Researcher: The target is an antibiotic biosynthesis monooxygenase from Bacillales, possibly just one domain of it. The site is an exposed strand edge and the helices beside it.

Target sequence: MIIVHANLQIKPDQEEAFLREVKAVIEATRKEEGNLSYELKKSVDQEHHYTMIELWKDMEAAQSHNTSEHFASFVNQARSLLAAPMELNLYKAERIQL

Starting binder: DDDDDDEIRIREKALALAAELAAEAIEKARKEGGGDLEHVTVVLDDAMFDDDDDDDDDIYFYYVIVFVQFLLISVLANNQ

How do they meet?

Modeller: Binder residues 38 to 44 pair backbone to backbone with the target strand from Met86 to Lys92. The binder's second helix lies across target Met59, Phe71, Val75 and Leu90, and binder aspartates form salt bridges with target Arg79. All structures and binding changes here are computed, with no measurement to confirm them. Each mutant is compared with the parent sequence, the best binder up to that point.

Researcher: Is a mutant with Leu44→Phe, Ala47→Ser, Met48→Asp and Ser74→Lys something I'd regret ordering?

Modeller: Not really; predicted binding is about unchanged, and the parent sequence stays. Phe44 adds packing against target Met86 and Leu88, while position 74 trades a hydrogen bond with target Gln63 for contact with Met59. Positions 47 and 48 make no lasting contact. Binder Asp46 loses its salt bridge, among other shifts, so gains and losses may cancel.

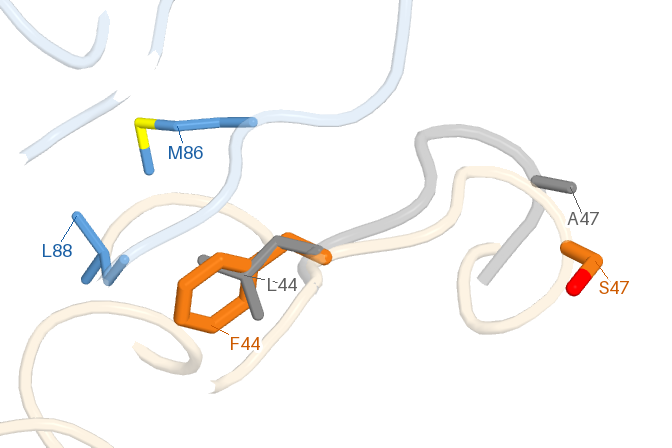
Leu44→Phe and Ala47→Ser with target Met86 and Leu88; in close-ups, old side chains are gray, new ones orange and target residues blue. These views use one predicted model apiece and draw its polar contacts as dashes; some don't hold up in repeat predictions, and the text doesn't count them.

Researcher: Any binding benefit from Tyr62→Met with Gln69→Asp?

Modeller: None. They are a large predicted liability, leaving no reliable placement for the binder. Helix residue Tyr62 rests on target Ala72 and Val75, while Gln69 hydrogen-bonds to target Asn66 and touches Leu88. A shorter, charged aspartate may suit that partly greasy spot poorly.

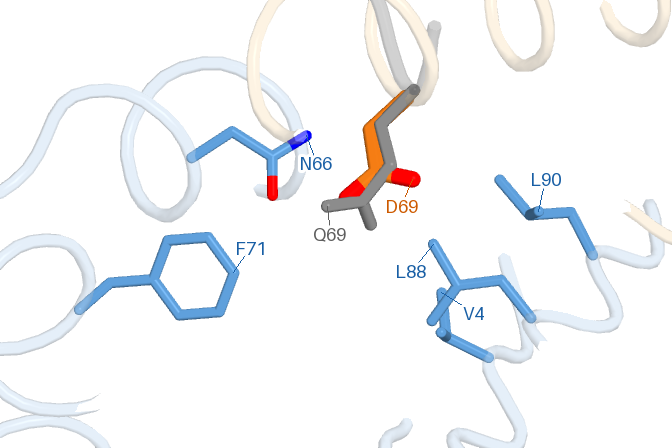
Gln69→Asp with target Asn66, Phe71, Leu88 and Leu90.

Researcher: Is the binder improved by Thr41→Gln, Asp45→Ile and Asp46→Glu?

Modeller: It appears not; predicted binding worsens sharply, with no dependable pose. In the parent sequence, strand residue Thr41 hydrogen-bonds to target Asn89, and loop residues Asp45 and Asp46 meet target Pro85 and Arg79. Any of the three mutations could be responsible.

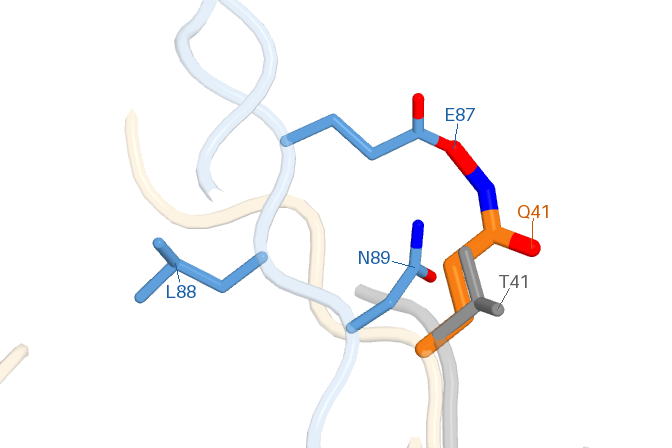
Thr41→Gln with target Glu87, Leu88 and Asn89.

Researcher: With Glu38→Ser, Val43→Tyr, Asp45→Ile and Gln69→Tyr, would you call the binder stronger or weaker?

Modeller: Much weaker in the prediction, and its position becomes uncertain. Glu38 bonds to target Lys92 through its backbone, which serine could also do. The tyrosines are more suspect, adding bulk where Val43 meets target Pro85 and Glu87 and where Gln69 meets Asn66, though Ile45 may contribute too.

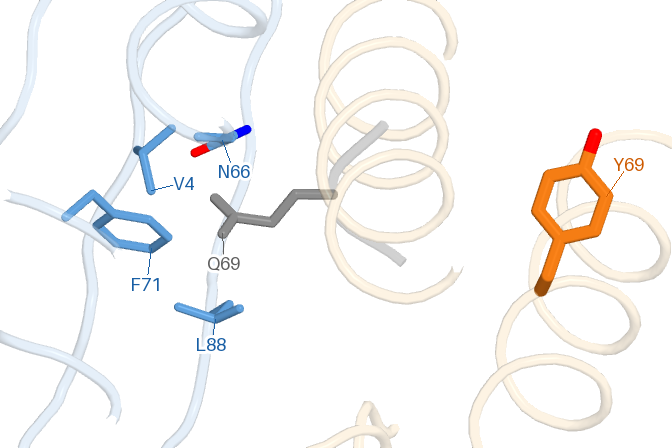
Gln69→Tyr, laid onto the parent's pose, with target Asn66, Phe71 and Leu88.

Researcher: Would I regret ordering Val42→Leu, Asp45→Ile and Tyr62→Gln?

Modeller: Probably; computed binding gets far worse, and the binder sits differently. Position 42 loses its backbone pairing with target Leu88, position 45 leaves Pro85, and Gln62 only grazes target Gln63 instead of covering Ala72 and Val75. Leucine favors strands less than valine does, which may matter.

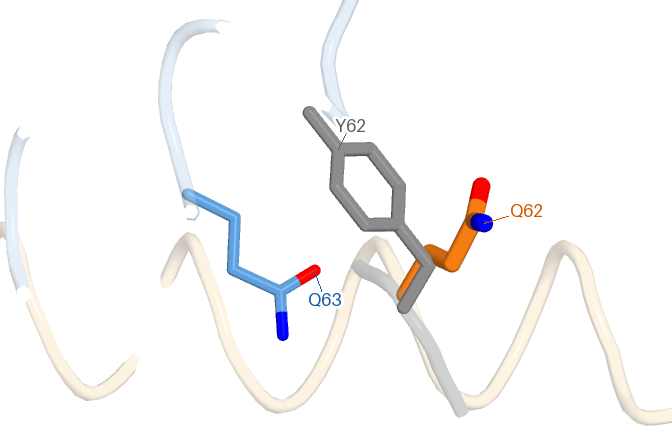
Tyr62→Gln with target Gln63, the old binder laid onto the new pose.

Researcher: Does binding benefit from Val40→Thr and Ile65→Gly?

Modeller: No, the predicted cost is large, and no clear complex emerges. Val40 pairs with the backbone of target Leu90, and Ile65 packs against target Phe71 and Met86. Glycine removes that hydrophobic side chain and tends to destabilize helices, a plausible cause.

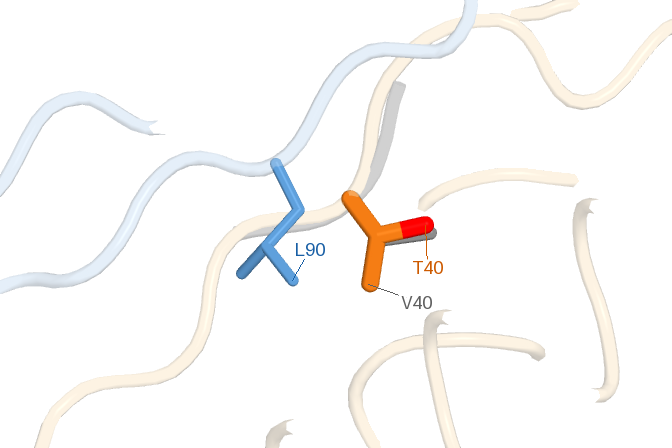
Val40→Thr with target Leu90.

Researcher: Is the binder improved by Val40→Thr with Gln69→Tyr?

Modeller: It appears not; predicted binding again falls steeply, without a trustworthy pose. Threonine puts a hydroxyl beside hydrophobic target Leu90, and tyrosine may crowd the space near target Asn66 and Leu88. Neither appears alone, so I can't divide the blame.

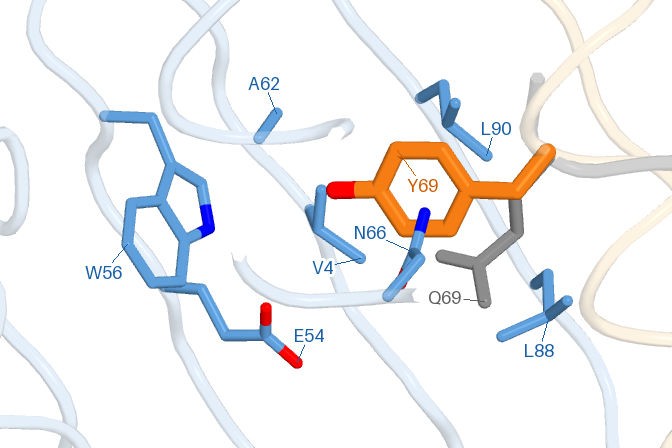
Gln69→Tyr with target Val4, Asn66, Leu88 and Leu90.

Researcher: If Val43→Thr and Ala77→Leu were made, would the result be stronger or weaker?

Modeller: Stronger, by prediction, so this mutant becomes the parent sequence. At the helix end, Leu77 packs against target Met59 and Lys92, where alanine touched Met59 and made a backbone hydrogen bond to Lys92. Thr43 keeps target Pro85 but leaves Glu87. Binder Phe70 also reaches Met59, and Tyr62 bonds to the backbone of target Asn66, though some other helix contacts go. Better coverage of the nonpolar methionine may explain the gain.

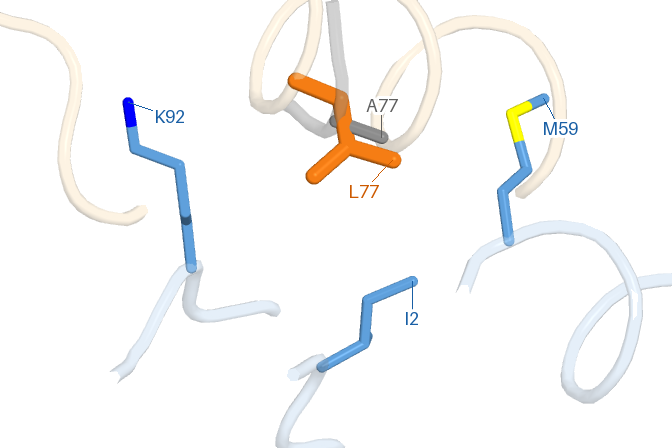
Ala77→Leu with target Ile2, Met59 and Lys92.

Researcher: Are Val42→Phe and Gln69→Lys mutations I'd regret ordering?

Modeller: Probably; predicted binding gets worse. Phe42 keeps its pairing with target Leu88, and Lys69 still hydrogen-bonds to Asn66. However, binder Ile65 loses target Phe71, Ile73 loses Ile2, and Asp45 loses Pro85. The larger side chains may prop the surfaces apart.

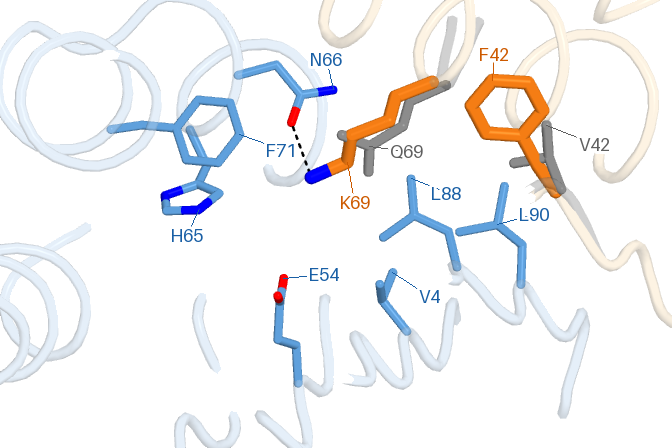
Gln69→Lys and Val42→Phe with target Asn66, Phe71, Leu88 and Leu90.

Researcher: Any binding benefit from Glu38→Lys, His39→Lys, Asp57→Ser and Ser74→Trp?

Modeller: Yes, a predicted benefit, and all four enter the parent sequence. Lys38 keeps the backbone bond to target Lys92. Lys39 adds a hydrogen bond to target Tyr91 and packs on Asn89, while binder Thr41 loses its packing there. Ser57 adds a hydrogen bond to target Arg79, and Trp74 lies against Met59, which serine had only brushed. The added packing and polar bonds could both help.

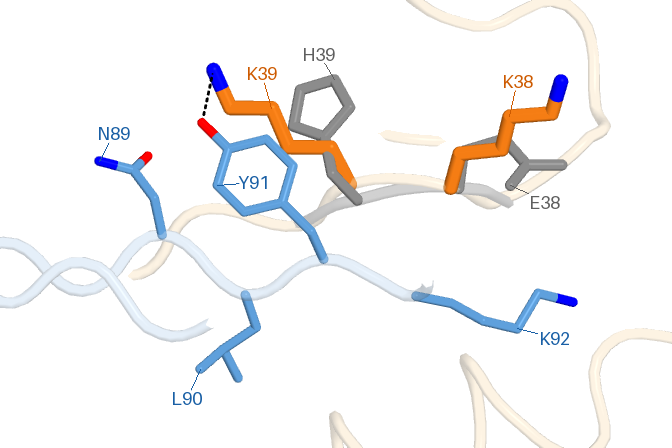
His39→Lys and Glu38→Lys with target Asn89, Tyr91 and Lys92.

Researcher: Is this binder improved by Phe70→His and Ile73→Met?

Modeller: It appears not; predicted binding hardly changes, so neither is kept. His70 retains target Met59 and Gln63 and adds a hydrogen bond to the latter. Met73 retains target Ile2 and Met59 while reaching Ala62 and Gln63. The extra contacts bring no evident advantage.

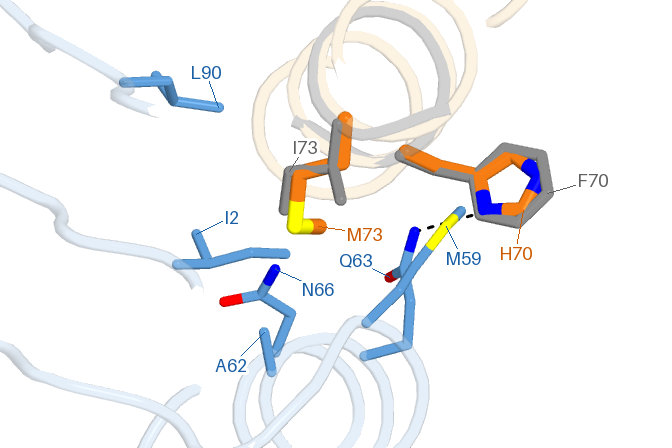
Ile73→Met and Phe70→His with target Ile2, Met59, Ala62 and Gln63.

Researcher: Stronger or weaker with Leu37→Arg, Phe49→Trp, Ser57→Tyr and Phe70→Tyr?

Modeller: Far weaker, as computed, with no settled pose. In the parent sequence, loop residues Leu37 and Phe49 only skim target Lys92 and Arg79, Ser57 hydrogen-bonds to Arg79, and Phe70 covers Met59 and Gln63. Extra bulk around the arginine is one possible cause.

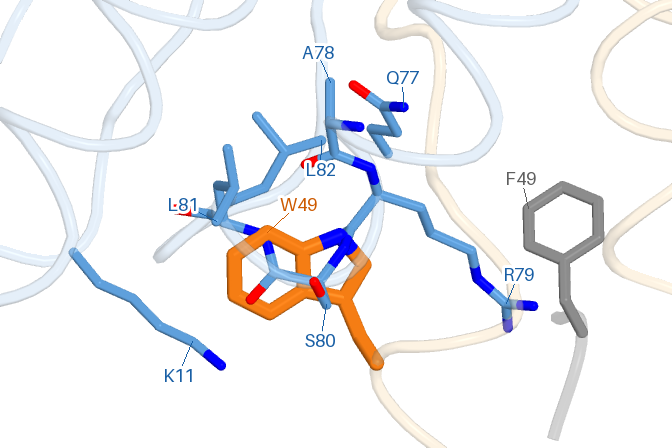
Phe49→Trp, laid onto the parent's pose, with target Arg79, Ser80 and Leu82.

Researcher: Would I regret ordering Leu37→Phe, Leu44→Phe and Asp46→Leu?

Modeller: No, predicted binding improves, and this is the new parent sequence. Phe44 adds packing on target Met86 and Leu88 to its backbone pairing. Leu46 gives up the salt bridge with target Arg79 for hydrophobic contact with Leu82 and Ala84. Phe37 makes no steady contact, and binder Lys39 and Ser57 each lose a hydrogen bond. The new nonpolar packing probably outweighs that, although Phe44 also appeared in an earlier mutant with no net gain.

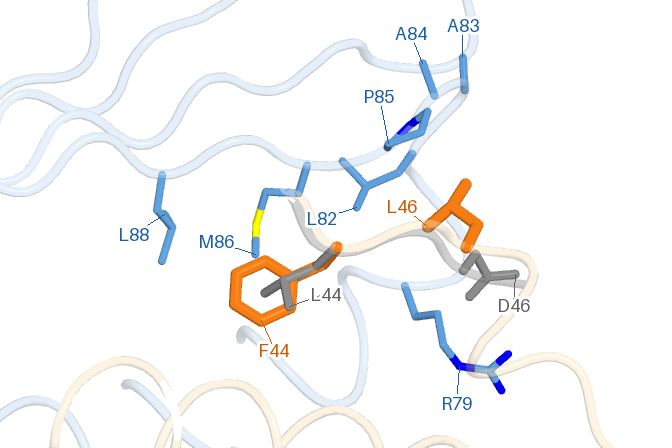
Leu44→Phe and Asp46→Leu with target Arg79, Leu82, Ala84, Met86 and Leu88.

Researcher: Is there a binding benefit from Val40→Trp, Ile59→Leu and Phe61→Tyr?

Modeller: None; the modelled loss is large. Trp40 still meets target Leu90, Tyr61 still meets Val75 and Arg79, and position 59 loses only a faint touch on Asn76. Binder Val42 and Leu46 stop packing on target Leu88 and Leu82, suggesting a disturbed fit, but the contacts don't fully explain so large a drop.

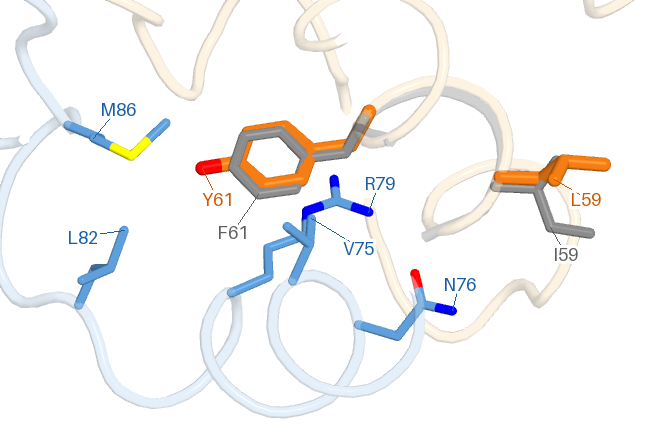
Phe61→Tyr and Ile59→Leu with target Val75, Asn76 and Arg79.

Researcher: Do Val40→Asn and Leu72→Asp improve the binder?

Modeller: It appears not; predicted binding is much worse, and the binder finds no convincing position. Val40 and Leu72 both pack against target Leu90, from strand and helix respectively. Burying polar or charged groups against a leucine is likely costly, since they give up water without gaining a partner.

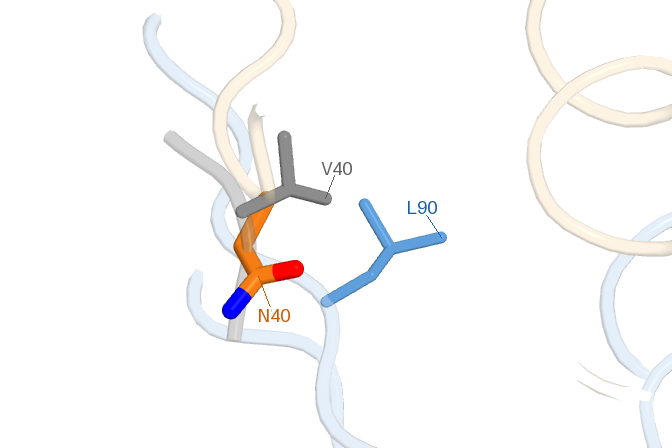
Val40→Asn with target Leu90.

Researcher: Would you call a mutant with Lys39→Glu, Phe44→Tyr and Leu46→Phe stronger or weaker?

Modeller: Weaker, in the model. Glu39 hydrogen-bonds to target Tyr91 but leaves Asn89, Tyr44 keeps the old contacts, and Phe46 reaches target Arg79 and Pro85 as well as Leu82 and Ala84. Meanwhile binder Ile65 loses target Met86, and Asp58 loses Asn76. Bulkier strand and loop residues may displace the helix.

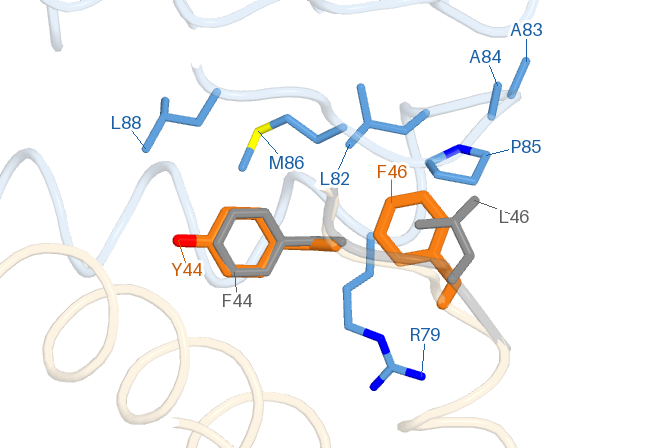
Leu46→Phe and Phe44→Tyr with target Arg79, Leu82, Pro85 and Met86.

Researcher: Are Leu46→Val, Asp50→Lys, Leu72→Tyr and Trp74→Gln something I'd regret ordering?

Modeller: Probably; predicted binding gets far worse, and the pose is unresolved. Loop residue Asp50 forms a salt bridge with target Arg79, which lysine would be expected to repel. The other mutations alter hydrophobic packing on target Leu82, Leu90 and Met59, so several causes are possible.

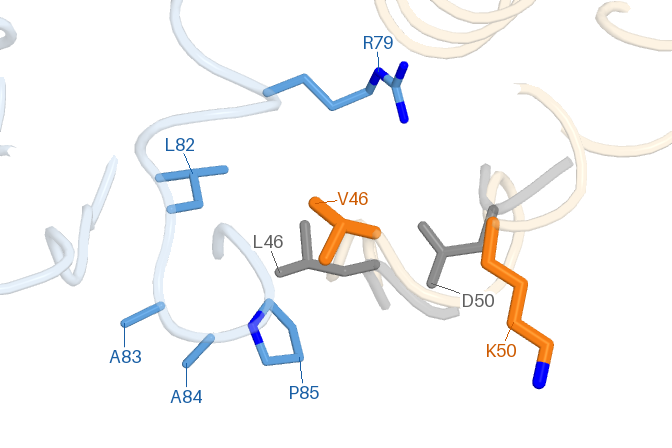
Leu46→Val and Asp50→Lys with target Arg79, Leu82 and Ala84.

Researcher: Any benefit from Lys38→Tyr, Phe44→Lys and Ile73→Met?

Modeller: None. They are a heavy predicted liability, with no credible pose. Met73, by target Ile2 and Met59, was tolerated earlier, and position 38 contacts target Lys92 through its backbone. That makes Lys44 my main suspect, as it brings a charge to hydrophobic target Met86 and Leu88.

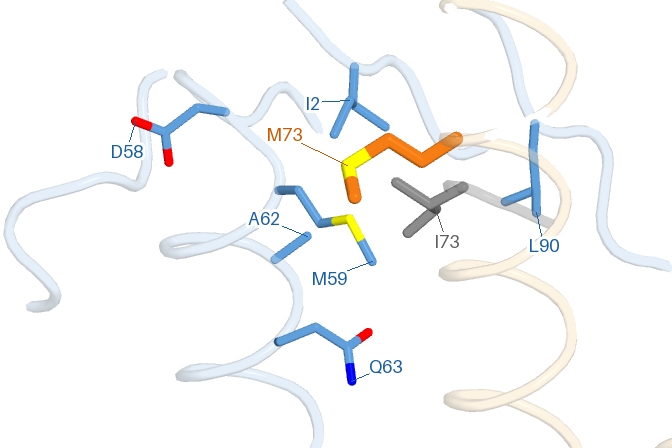
Ile73→Met, laid onto the parent's pose, with target Ile2, Met59 and Gln63.

Researcher: Is the binder improved by Lys39→Val, Val40→Asp, Leu46→Phe and Asp54→Gln?

Modeller: It appears not; computed binding worsens greatly, and the placement is unreliable. In the parent sequence, Lys39 lies on target Asn89 and Tyr91, Leu46 on Leu82 and Ala84, and Asp54 just brushes Arg79. Asp40 may matter most, since aspartate is poor in strands and would face target Leu90.

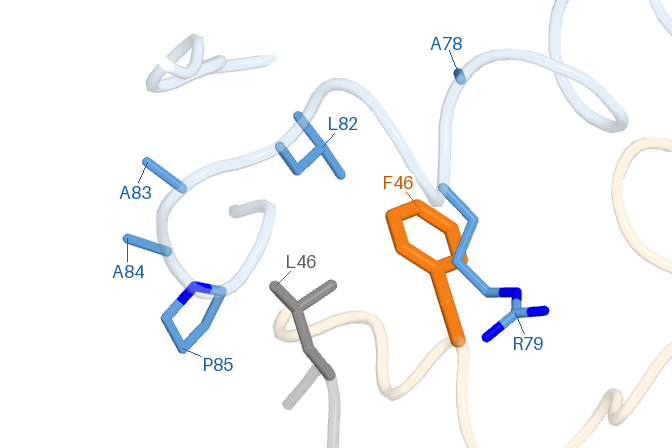
Leu46→Phe, laid onto the parent's pose, with target Arg79, Leu82 and Ala84.

Researcher: Which design is best overall?

Modeller: The current parent sequence, carrying Leu37→Phe, Glu38→Lys, His39→Lys, Val43→Thr, Leu44→Phe, Asp46→Leu, Asp57→Ser, Ser74→Trp and Ala77→Leu. It is predicted to bind far better than the start, with a confidently modelled interface.

Final binder: DDDDDDEIRIREKALALAAELAAEAIEKARKEGGGDFKKVTVTFDLAMFDDDDDDDSDIYFYYVIVFVQFLLIWVLLNNQ

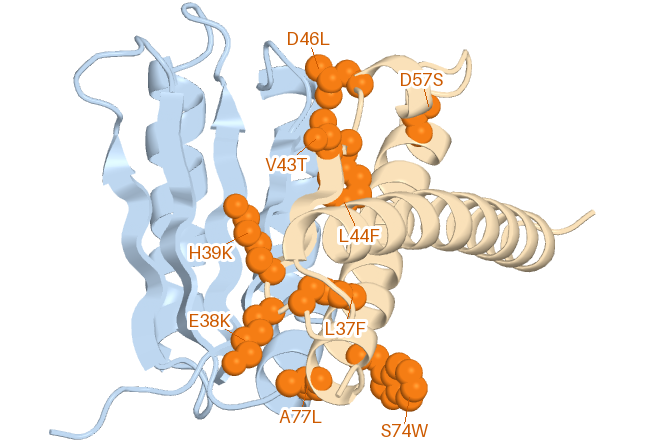
The final complex, target pale blue and binder pale orange, with side chains that differ from the start as orange spheres.

Researcher: What does this target want from a binder?

Modeller: The predictions favor a strand paired with the target's edge through binder positions 38, 40, 42 and 44, with compact valines at 40 and 42. Around it they favor hydrophobic side chains: Phe44 and Leu46 toward target Leu82 through Leu88, Phe61, Tyr62 and Ile65 over target Phe71 and Val75, Leu72 and Leu76 on target Leu90, and Phe70, Ile73, Trp74 and Leu77 around target Met59. Polar binder residues suit polar partners: Gln69 with target Asn66, Thr41 with Asn89, and Asp50 and Asp58 with Arg79.

They disfavor charges against the hydrophobic patches, positive charge beside target Arg79, and extra bulk at binder positions 40, 42 and 69. Every mutant replacing binder Val40, Asp45, Tyr62, Gln69 or Leu72 fares worse in prediction. Because mutations always come in groups, these preferences for individual positions remain inferences.